# Reading a Helical Binder's Contacts with a DUF4443 Domain Protein

The target is a DUF4443 domain-containing protein from Methanomassiliicoccales, and the binder is an 81-residue minibinder. All structures and binding effects described here are computed, not measured in an experiment.

Target sequence: MELIVDSRSGPASRYSDAYLFMVLDSLHRNGCMSRKALVDDIGLGEGSVRSMLNVLKSWRWIEVNRAGSTLTEFGKASFEGFGIRYVDFCDRKYVLGGCQQAVIVAGAASKVTNGMAQRDLAVMNGAIGASVFVMRDGKILFPTIWDMDEGDPEAAGRIRATGLKEGDALVVVGSDEPLRSKAAAAAVGLAMR

Starting design: MSFSKKIIFEMLISSVKAIAPKFIKKNKDLSEEEIREALKEFVKEFLKPMEDGDDDDDDLEDMGIDFLVNRLMDDLKIDIQ

Structure prediction before any mutation:
Amino acid sequence: MELIVDSRSGPASRYSDAYLFMVLDSLHRNGCMSRKALVDDIGLGEGSVRSMLNVLKSWRWIEVNRAGSTLTEFGKASFEGFGIRYVDFCDRKYVLGGCQQAVIVAGAASKVTNGMAQRDLAVMNGAIGASVFVMRDGKILFPTIWDMDEGDPEAAGRIRATGLKEGDALVVVGSDEPLRSKAAAAAVGLAMR
Amino acid sequence: MSFSKKIIFEMLISSVKAIAPKFIKKNKDLSEEEIREALKEFVKEFLKPMEDGDDDDDDLEDMGIDFLVNRLMDDLKIDIQ
Repeated sequence: MELIVDSRSGPASRYSDAYLFMVLDSLHRNGCMSRKALVDDIGLGEGSVRSMLNVLKSWRWIEVNRAGSTLTEFGKASFEGFGIRYVDFCDRKYVLGGCQQAVIVAGAASKVTNGMAQRDLAVMNGAIGASVFVMRDGKILFPTIWDMDEGDPEAAGRIRATGLKEGDALVVVGSDEPLRSKAAAAAVGLAMR
Repeated sequence: MSFSKKIIFEMLISSVKAIAPKFIKKNKDLSEEEIREALKEFVKEFLKPMEDGDDDDDDLEDMGIDFLVNRLMDDLKIDIQ
């Protein structure tokens, strides 16, 4: 179902889902943001951002004041419950694309077999490629077999520095544009929840 | 604008989990049935904004509010224990 995606006839909801996550993440990291600042940060049109903010406001995830939109305490707690977060990691040895974005998905290690489902979904969302790593039994594995601590301890150290925990998955997406990688990583992360 | 059933469901679950411990602690005299009815009202209000302009709302209604509430009650009982 989620694999049936085409850029012209693809479901607007999948792009909307990724961008909704990006809006929430932006508010979570930056605090209060005007609609214009969100448009600039996310790269969506003003009408789309306004529509998302209206939904979030009706759910009381945000409150709106003269300076902009801010997550409520309820909204912050609700968003943190997703268990998906962007982190800083890139490595051209493992991921194609000059613009990379990594995301940690809490508890998702068990949903990774060979990483192909995640890579295919990333590509459907405009990525050039993606790789998946998991933390299992205290080891960083690529995707679930190769021991990174033994095979590439330098990269494994950088992966540990992201805060990847036992049972989590790290998805790293690459493309030719930073926002495209960010949206594709969100789409993959949401699919793994 | 249209969102997938999955993200709407995840947002609903996260929302309920964010408020449930405080609600239950503050309302310890409520019976299981009273908590269920309060959750049903919360779910209805949460889904209300999604009814406009989205044919996928029918799919959420096909799942049934009772199904969602039962699932959330099970999650809440686990979190309470």

The starting design lays its first loop and first helix across the target, and the start of its second helix adds a smaller contact patch. In the loop, binder M1 and F3 pack around target S16 and M52, while binder S4 hydrogen-bonds to target D17. Along helix 1, K6 reaches the target's C-terminal end, I7 packs on D17 and L190, and M11 sits among L20, W59, W61 and F82. Further along, S14, S15, A18 and I19 face target residues F74, A77, S78 and F82. From helix 2, F46, P49 and M50 meet target S58 and W59. An acidic loop, residues 51 to 60 or so, follows helix 2.

This design is the first incumbent. Each variant below is compared with the incumbent of its moment.

## 1. A18G

Binder A18, on helix 1, packs its small side chain on target F74 and A77. What happens when the substitution A18G removes that side chain?

Prediction: the variant ranks far worse, and the incumbent stays. The model gives no trustworthy placement for G18, so its new contacts cannot be read. A likely reason is that glycine has no side chain to fill the space beside F74 and A77.

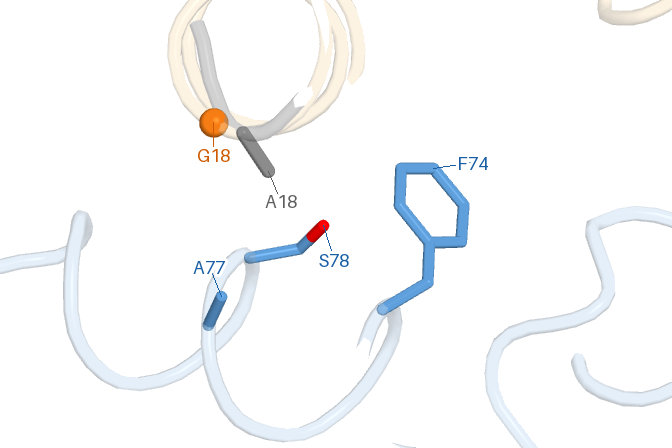
Close-up of A18G, the variant laid onto the earlier design's pose, with the old side chain gray, the new one orange and target residues F74, A77 and S78 blue. Each close-up shows one of several predicted models, with close polar atoms joined by dashes; only those that persist from model to model count as bonds in the text.

## 2. S14E/S15A

Two neighbors on helix 1 change together. Binder S14 packs on target S78 and F82; binder S15 hydrogen-bonds to target W61 and packs on F74. Can this patch accept a negative charge at 14 and a plain methyl at 15?

Prediction: the pair is expected to diminish binding, so the incumbent is kept. Neither new side chain is placed reliably. Alanine cannot replace the side-chain hydrogen bond of S15, and glutamate brings charge close to F82; either could contribute, and the pair does not separate them.

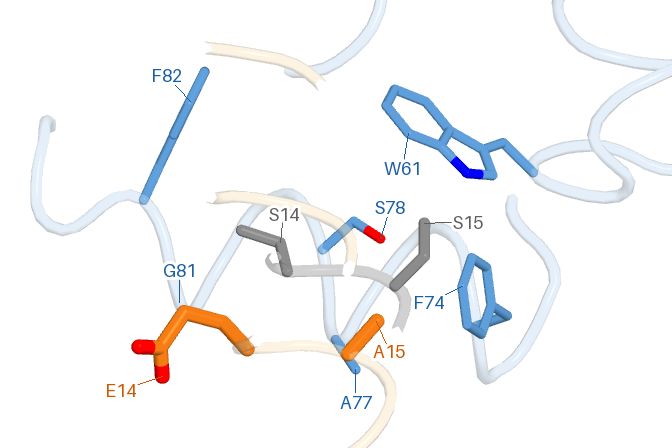
Close-up of S14E/S15A with target residues W61, F74, A77, S78, G81 and F82.

## 3. K6F/S14K

Binder K6, near the start of helix 1, uses its side chain to hydrogen-bond to the backbone of target L190, A191 and R193, and it also packs on R193. S14 still packs on S78 and F82. What if the lysine becomes aromatic while a lysine appears at 14?

Prediction: this variant ranks far lower than the incumbent, which remains in place. The modelled pose is too uncertain to show what F6 or K14 touches. Phenylalanine cannot make the hydrogen bonds that K6 makes, which probably matters, but the share due to S14K is unknown.

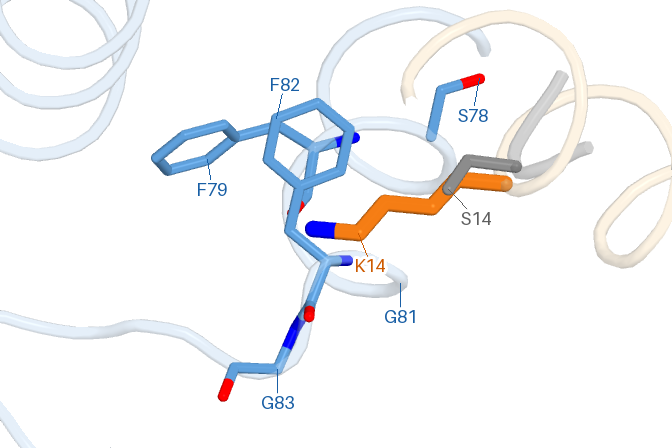
Close-up of S14K, the variant laid onto the earlier design's pose, with target residues S78, F79, G81, F82 and G83.

## 4. E10L/G53E

Binder E10, on helix 1, only grazes target F82 and R193. G53 lies in the acidic loop and has no lasting contact with the target. Does trading the charge at 10 for a greasy side chain, while adding a charge at 53, help or hurt?

Prediction: the variant ranks better and becomes the new incumbent. L10 now packs on F82, while E53 still touches nothing. Elsewhere, M11 loses L20 and F46 loses its backbone hydrogen bond to W59. A nonpolar side chain suits the aromatic F82 better than a charged one, so E10L is the likelier source of the gain, though the two substitutions are not tested apart.

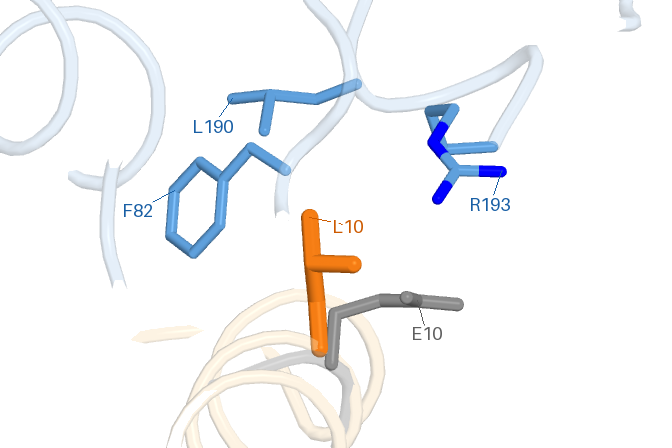
Close-up of E10L with target residues F82, L190 and R193.

## 5. D55P/D57Y

Both binder aspartates sit in the acidic loop, away from the target. Does it matter if one becomes a rigid proline and the other a large aromatic?

Prediction: the variant ranks level with the incumbent, which stays. P55 and Y57 make no steady target contact either, although binder P49 regains its packing on S58. With both positions off the interface, little change is unsurprising.

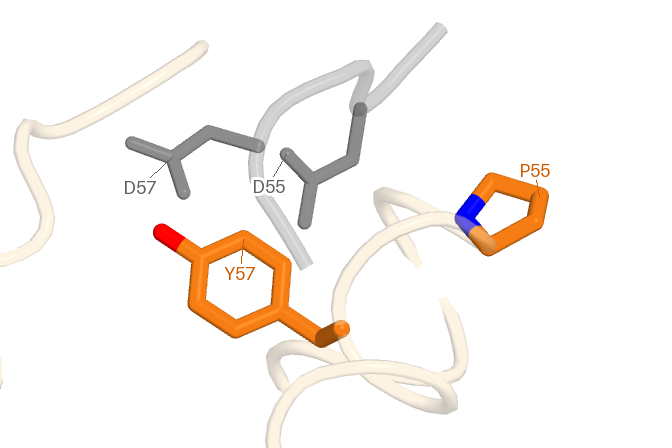
Close-up of D55P/D57Y, the old binder laid onto the new pose, where no target residue is close enough to be drawn.

## 6. L10I

Binder L10 packs on target F82. Isoleucine is equally nonpolar but branches nearer the backbone. Does the shape matter?

Prediction: binding is expected to be essentially unchanged, and the incumbent stays. I10 also packs on F82. The pose shifts: M11 regains L20 and F46 regains its backbone hydrogen bond to W59, while I8 loses W59. The similar size and nonpolar character of the two side chains plausibly explain the tie.

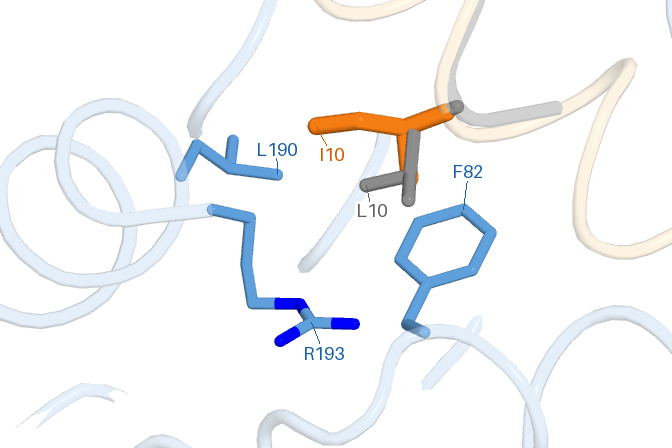
Close-up of L10I with target residues F82, L190 and R193.

## 7. I7K/E51K

Binder I7, on helix 1, packs on target D17, L20 and L190. E51, in the loop after helix 2, has no steady contact. D17 is acidic, so might a lysine at 7 find a partner there?

Prediction: the variant ranks far worse and is not carried forward. Neither lysine has a dependable modelled position. The likely problem is a charged side chain placed against nonpolar L20 and L190, although E51K changes at the same time.

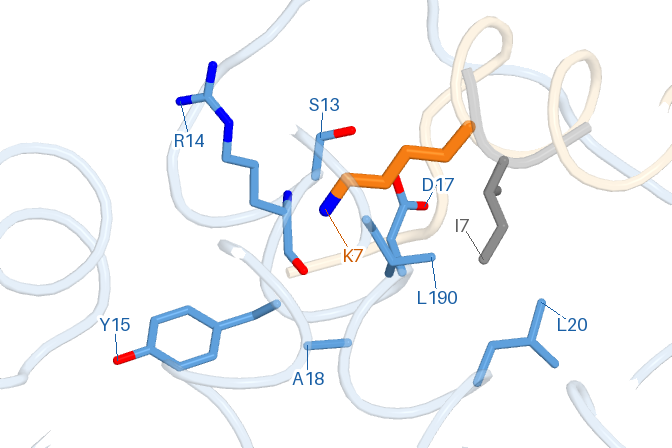
Close-up of I7K, the variant laid onto the earlier design's pose, with target residues S13, R14, Y15, D17, A18, L20 and L190.

## 8. I7T/L12Y

Again I7 changes, this time to a smaller, partly polar residue. Its companion, binder L12 on helix 1, makes only a marginal contact with target W59. Is threonine a workable compromise?

Prediction: binding is expected to diminish greatly, and the incumbent holds. No reliable contacts can be read for T7 or Y12. Threonine offers less nonpolar surface to L20 and L190, which may be the cause, but the larger Y12 could also contribute.

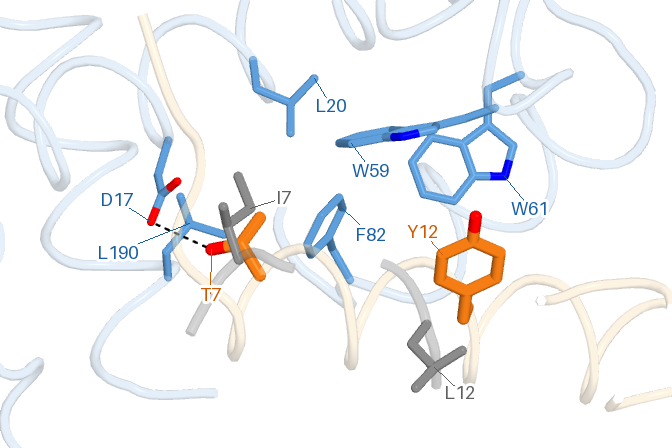
Close-up of I7T/L12Y with target residues D17, L20, W59, W61, F82 and L190.

## 9. M11I

In the incumbent, binder M11 packs on target W59, W61 and F82. Can a branched side chain stand in for this long, flexible one?

Prediction: the variant ranks about equal, so the incumbent stays. I11 keeps all three contacts, a plausible reason for the tie. Around it, F46 regains its backbone hydrogen bond to W59 and P49 packs on S58, while I7 loses L20 and I8 loses W59.

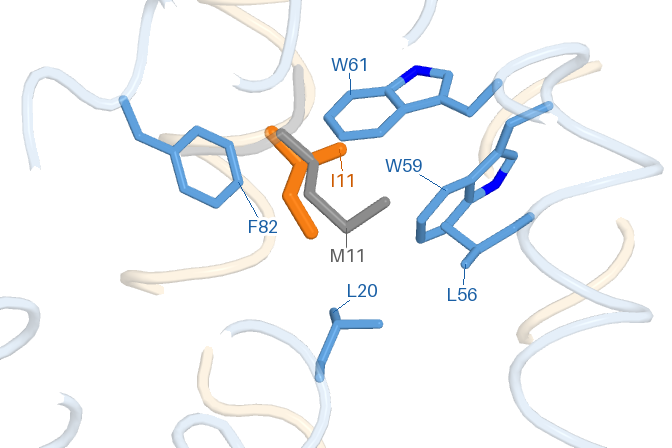
Close-up of M11I with target residues L20, L56, W59, W61 and F82.

## 10. S2M/L10Y

Binder S2, in the first loop, lightly touches target S16; L10 packs on F82. What does a tyrosine at 10, able to hydrogen-bond, do beside a larger residue at 2?

Prediction: the pair ranks worse, leaving the incumbent unchanged. Y10 hydrogen-bonds to the backbone of target R193 and packs on that residue, but no longer packs on F82. M2 still has only a light touch on S16. M11, F46 and P49 gain contacts with L20, W59 and S58 respectively, and I8 loses W59. The lost F82 packing may outweigh these gains, but S2M leaves the cause unsettled.

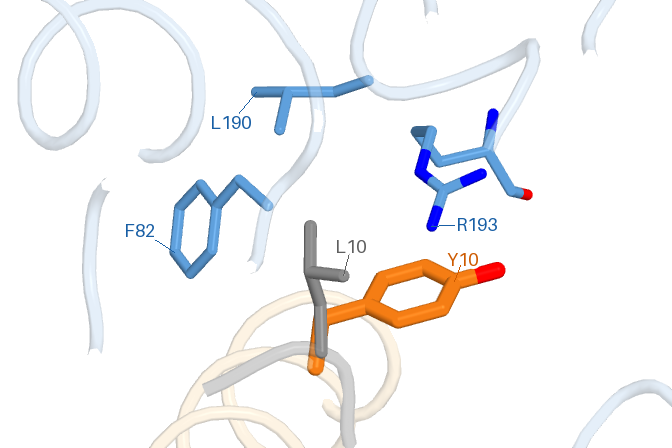
Close-up of L10Y with target residues F82, L190 and R193.

## 11. I19Q

Binder I19, on helix 1, packs on target F74. Does this position need a purely nonpolar side chain?

Prediction: there is no real change in rank, and the incumbent stays. Q19 still packs on F74, perhaps through the nonpolar part of its chain, while I8 loses W59.

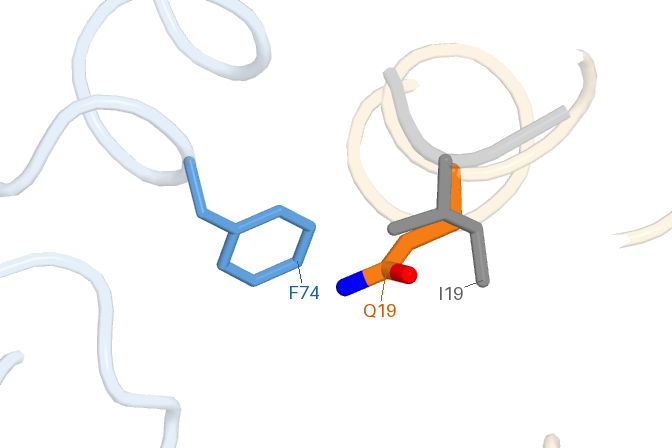
Close-up of I19Q with target residue F74.

## 12. I7F

Binder I7 packs on target D17, L20 and L190. What if it becomes a larger aromatic residue, with nothing else altered?

Prediction: the substitution is predicted to boost binding strongly, and the variant becomes the new incumbent. F7 keeps all three contacts and adds F82. The pose shifts too: S2 and target S16 form a backbone-to-backbone hydrogen bond, S4 packs on Y15 and L10 packs on R193, while M1 loses S48 and I8 loses W59. The larger nonpolar ring probably fills this site more fully.

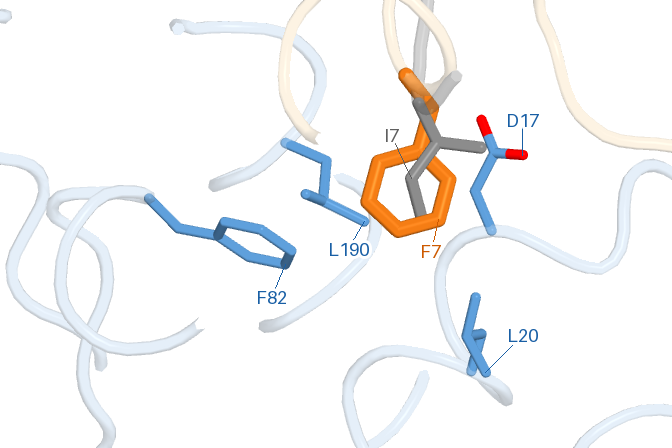
Close-up of I7F with target residues D17, L20, F82 and L190.

## 13. M11V

In the new incumbent, binder M11 packs on target L20, W59, W61 and F82. Is the shorter valine enough here?

Prediction: the variant ranks lower, and the incumbent stays. V11 keeps W59, W61 and F82 but loses L20, probably because it is shorter. New packing by M1 on S16 and A18 on S78 does not make up the difference.

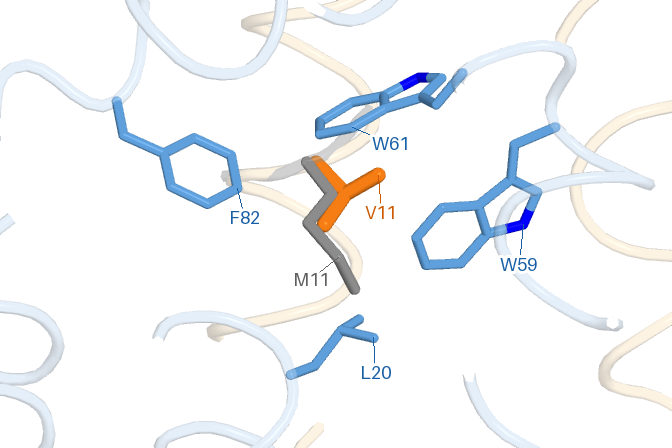
Close-up of M11V with target residues L20, W59, W61 and F82.

## 14. D59E

Binder D59 is in the acidic loop, without steady target contact. Does lengthening the side chain while keeping its charge matter?

Prediction: the two designs rank about the same, so the incumbent remains. E59 makes no steady contact either, in keeping with a conservative change away from the interface.

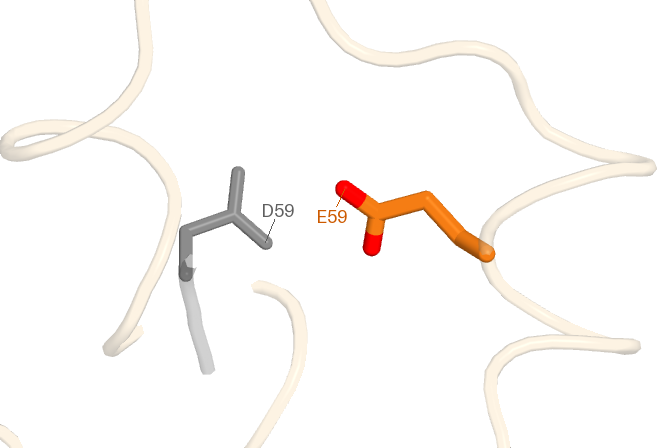
Close-up of D59E, the old binder laid onto the new pose, where no target residue is close enough to be drawn.

## 15. S14V/I19Q

Binder S14 now packs on target S78, G81 and F82, and its side chain hydrogen-bonds to the backbone of G81. I19 barely reaches F74. Can more nonpolar surface at 14 replace the hydrogen bond?

Prediction: the pair is expected to diminish binding, and the incumbent is retained. V14 keeps the packing and adds W61, and Q19 packs on F74. Valine's side chain cannot hydrogen-bond to G81, a likely cost. I19Q alone made little difference in an earlier incumbent, which points toward S14V without proving it.

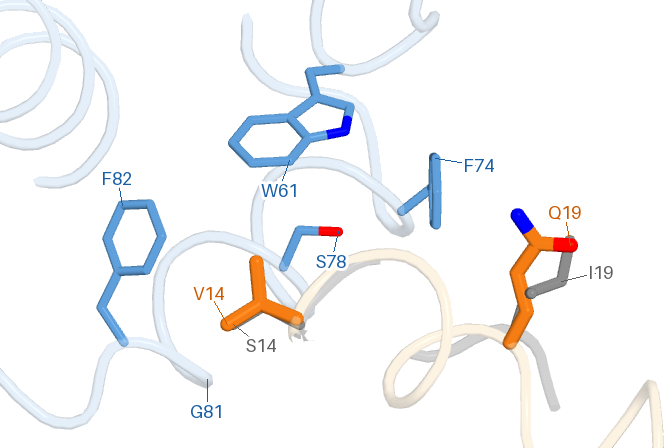
Close-up of S14V/I19Q with target residues W61, F74, S78, G81 and F82.

## 16. F7H

Binder F7 packs on target D17, L20, F82 and L190. Histidine is also aromatic, but polar. Is a ring alone sufficient?

Prediction: the variant ranks far worse and the incumbent stays. H7 has no confidently modelled contacts. Its polarity probably suits the nonpolar neighbors L20, F82 and L190 poorly.

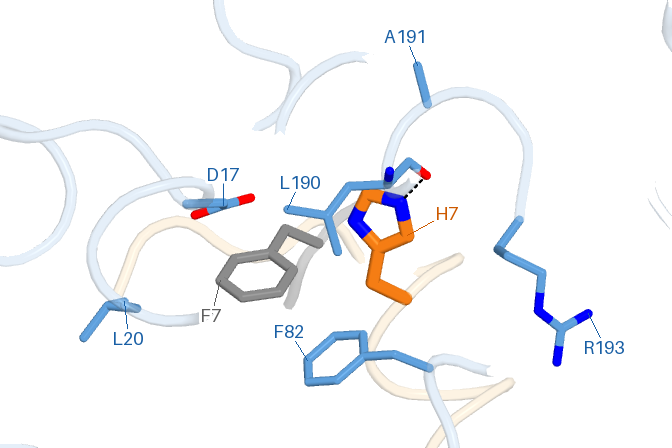
Close-up of F7H with target residues D17, L20, F82, L190, A191 and R193.

## 17. K44I/D58P

Binder K44 is on helix 2 and D58 is in the acidic loop; neither has steady target contact. Does removing a charge from each affect binding?

Prediction: the ranking barely moves, and the incumbent stays. I44 and P58 remain without steady contact, so there is little at the interface to alter.

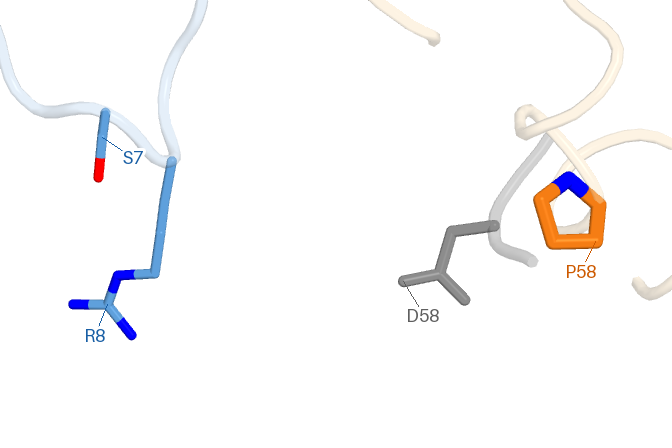
Close-up of D58P with target residues S7 and R8.

## 18. F7L/L10F

Here the aromatic residue effectively moves along helix 1. Binder F7 packs on target D17, L20, F82 and L190, and L10 on F82 and R193. Does it matter which position holds the ring?

Prediction: the variant ranks far lower, and the incumbent stays. L7 loses F82, while F10 packs on F82, I84, L190 and R193. The pose shifts: F3, A18 and M50 gain packing, but the S2 backbone bond with S16, S4's packing on Y15 and S14's bond to G81 disappear. Losing the larger ring at 7 may be part of the cause, but the double change cannot isolate it.

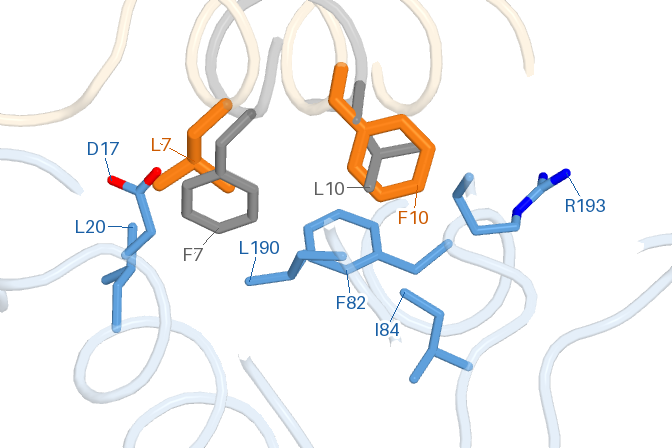
Close-up of F7L/L10F with target residues D17, L20, F82, I84, L190 and R193.

## The best design and what the target favors

The overall best is the variant from section 12, which carries E10L, G53E and I7F and is predicted to bind far better than the starting design.

Final design: MSFSKKFIFLMLISSVKAIAPKFIKKNKDLSEEEIREALKEFVKEFLKPMEDEDDDDDDLEDMGIDFLVNRLMDDLKIDIQ

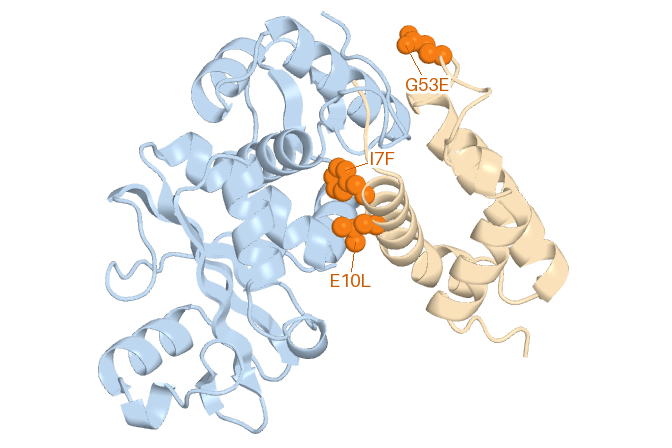
The whole final complex, with the target pale blue, the binder pale orange, and the side chains that differ from the start shown as orange spheres.

The predictions favor a mostly nonpolar helix 1 with a few well-placed hydrogen bonds. Position 7 gives the clearest lesson: a large nonpolar aromatic suits target L20, F82 and L190, isoleucine is weaker, and histidine is strongly disfavored. Lysine and threonine also fare badly there, though each was tested with a partner.

Position 10 favors leucine or isoleucine against F82; the poor results with tyrosine and phenylalanine came in pairs. Position 11 wants a nonpolar side chain long enough for its pocket: isoleucine matches methionine in one incumbent, while valine falls short in a later one. At 18, keep alanine rather than glycine. Position 19 tolerates glutamine when changed alone.

Serine looks best kept at 14, since glutamate, lysine and valine all appear in lower-ranked pairs. Keeping K6 and S15 for their hydrogen bonds is also sensible, though neither was tested alone. The tested changes at 44, 55, 57, 58 and 59, away from the target, bring no predicted gain, so design effort is better spent on the helix 1 face.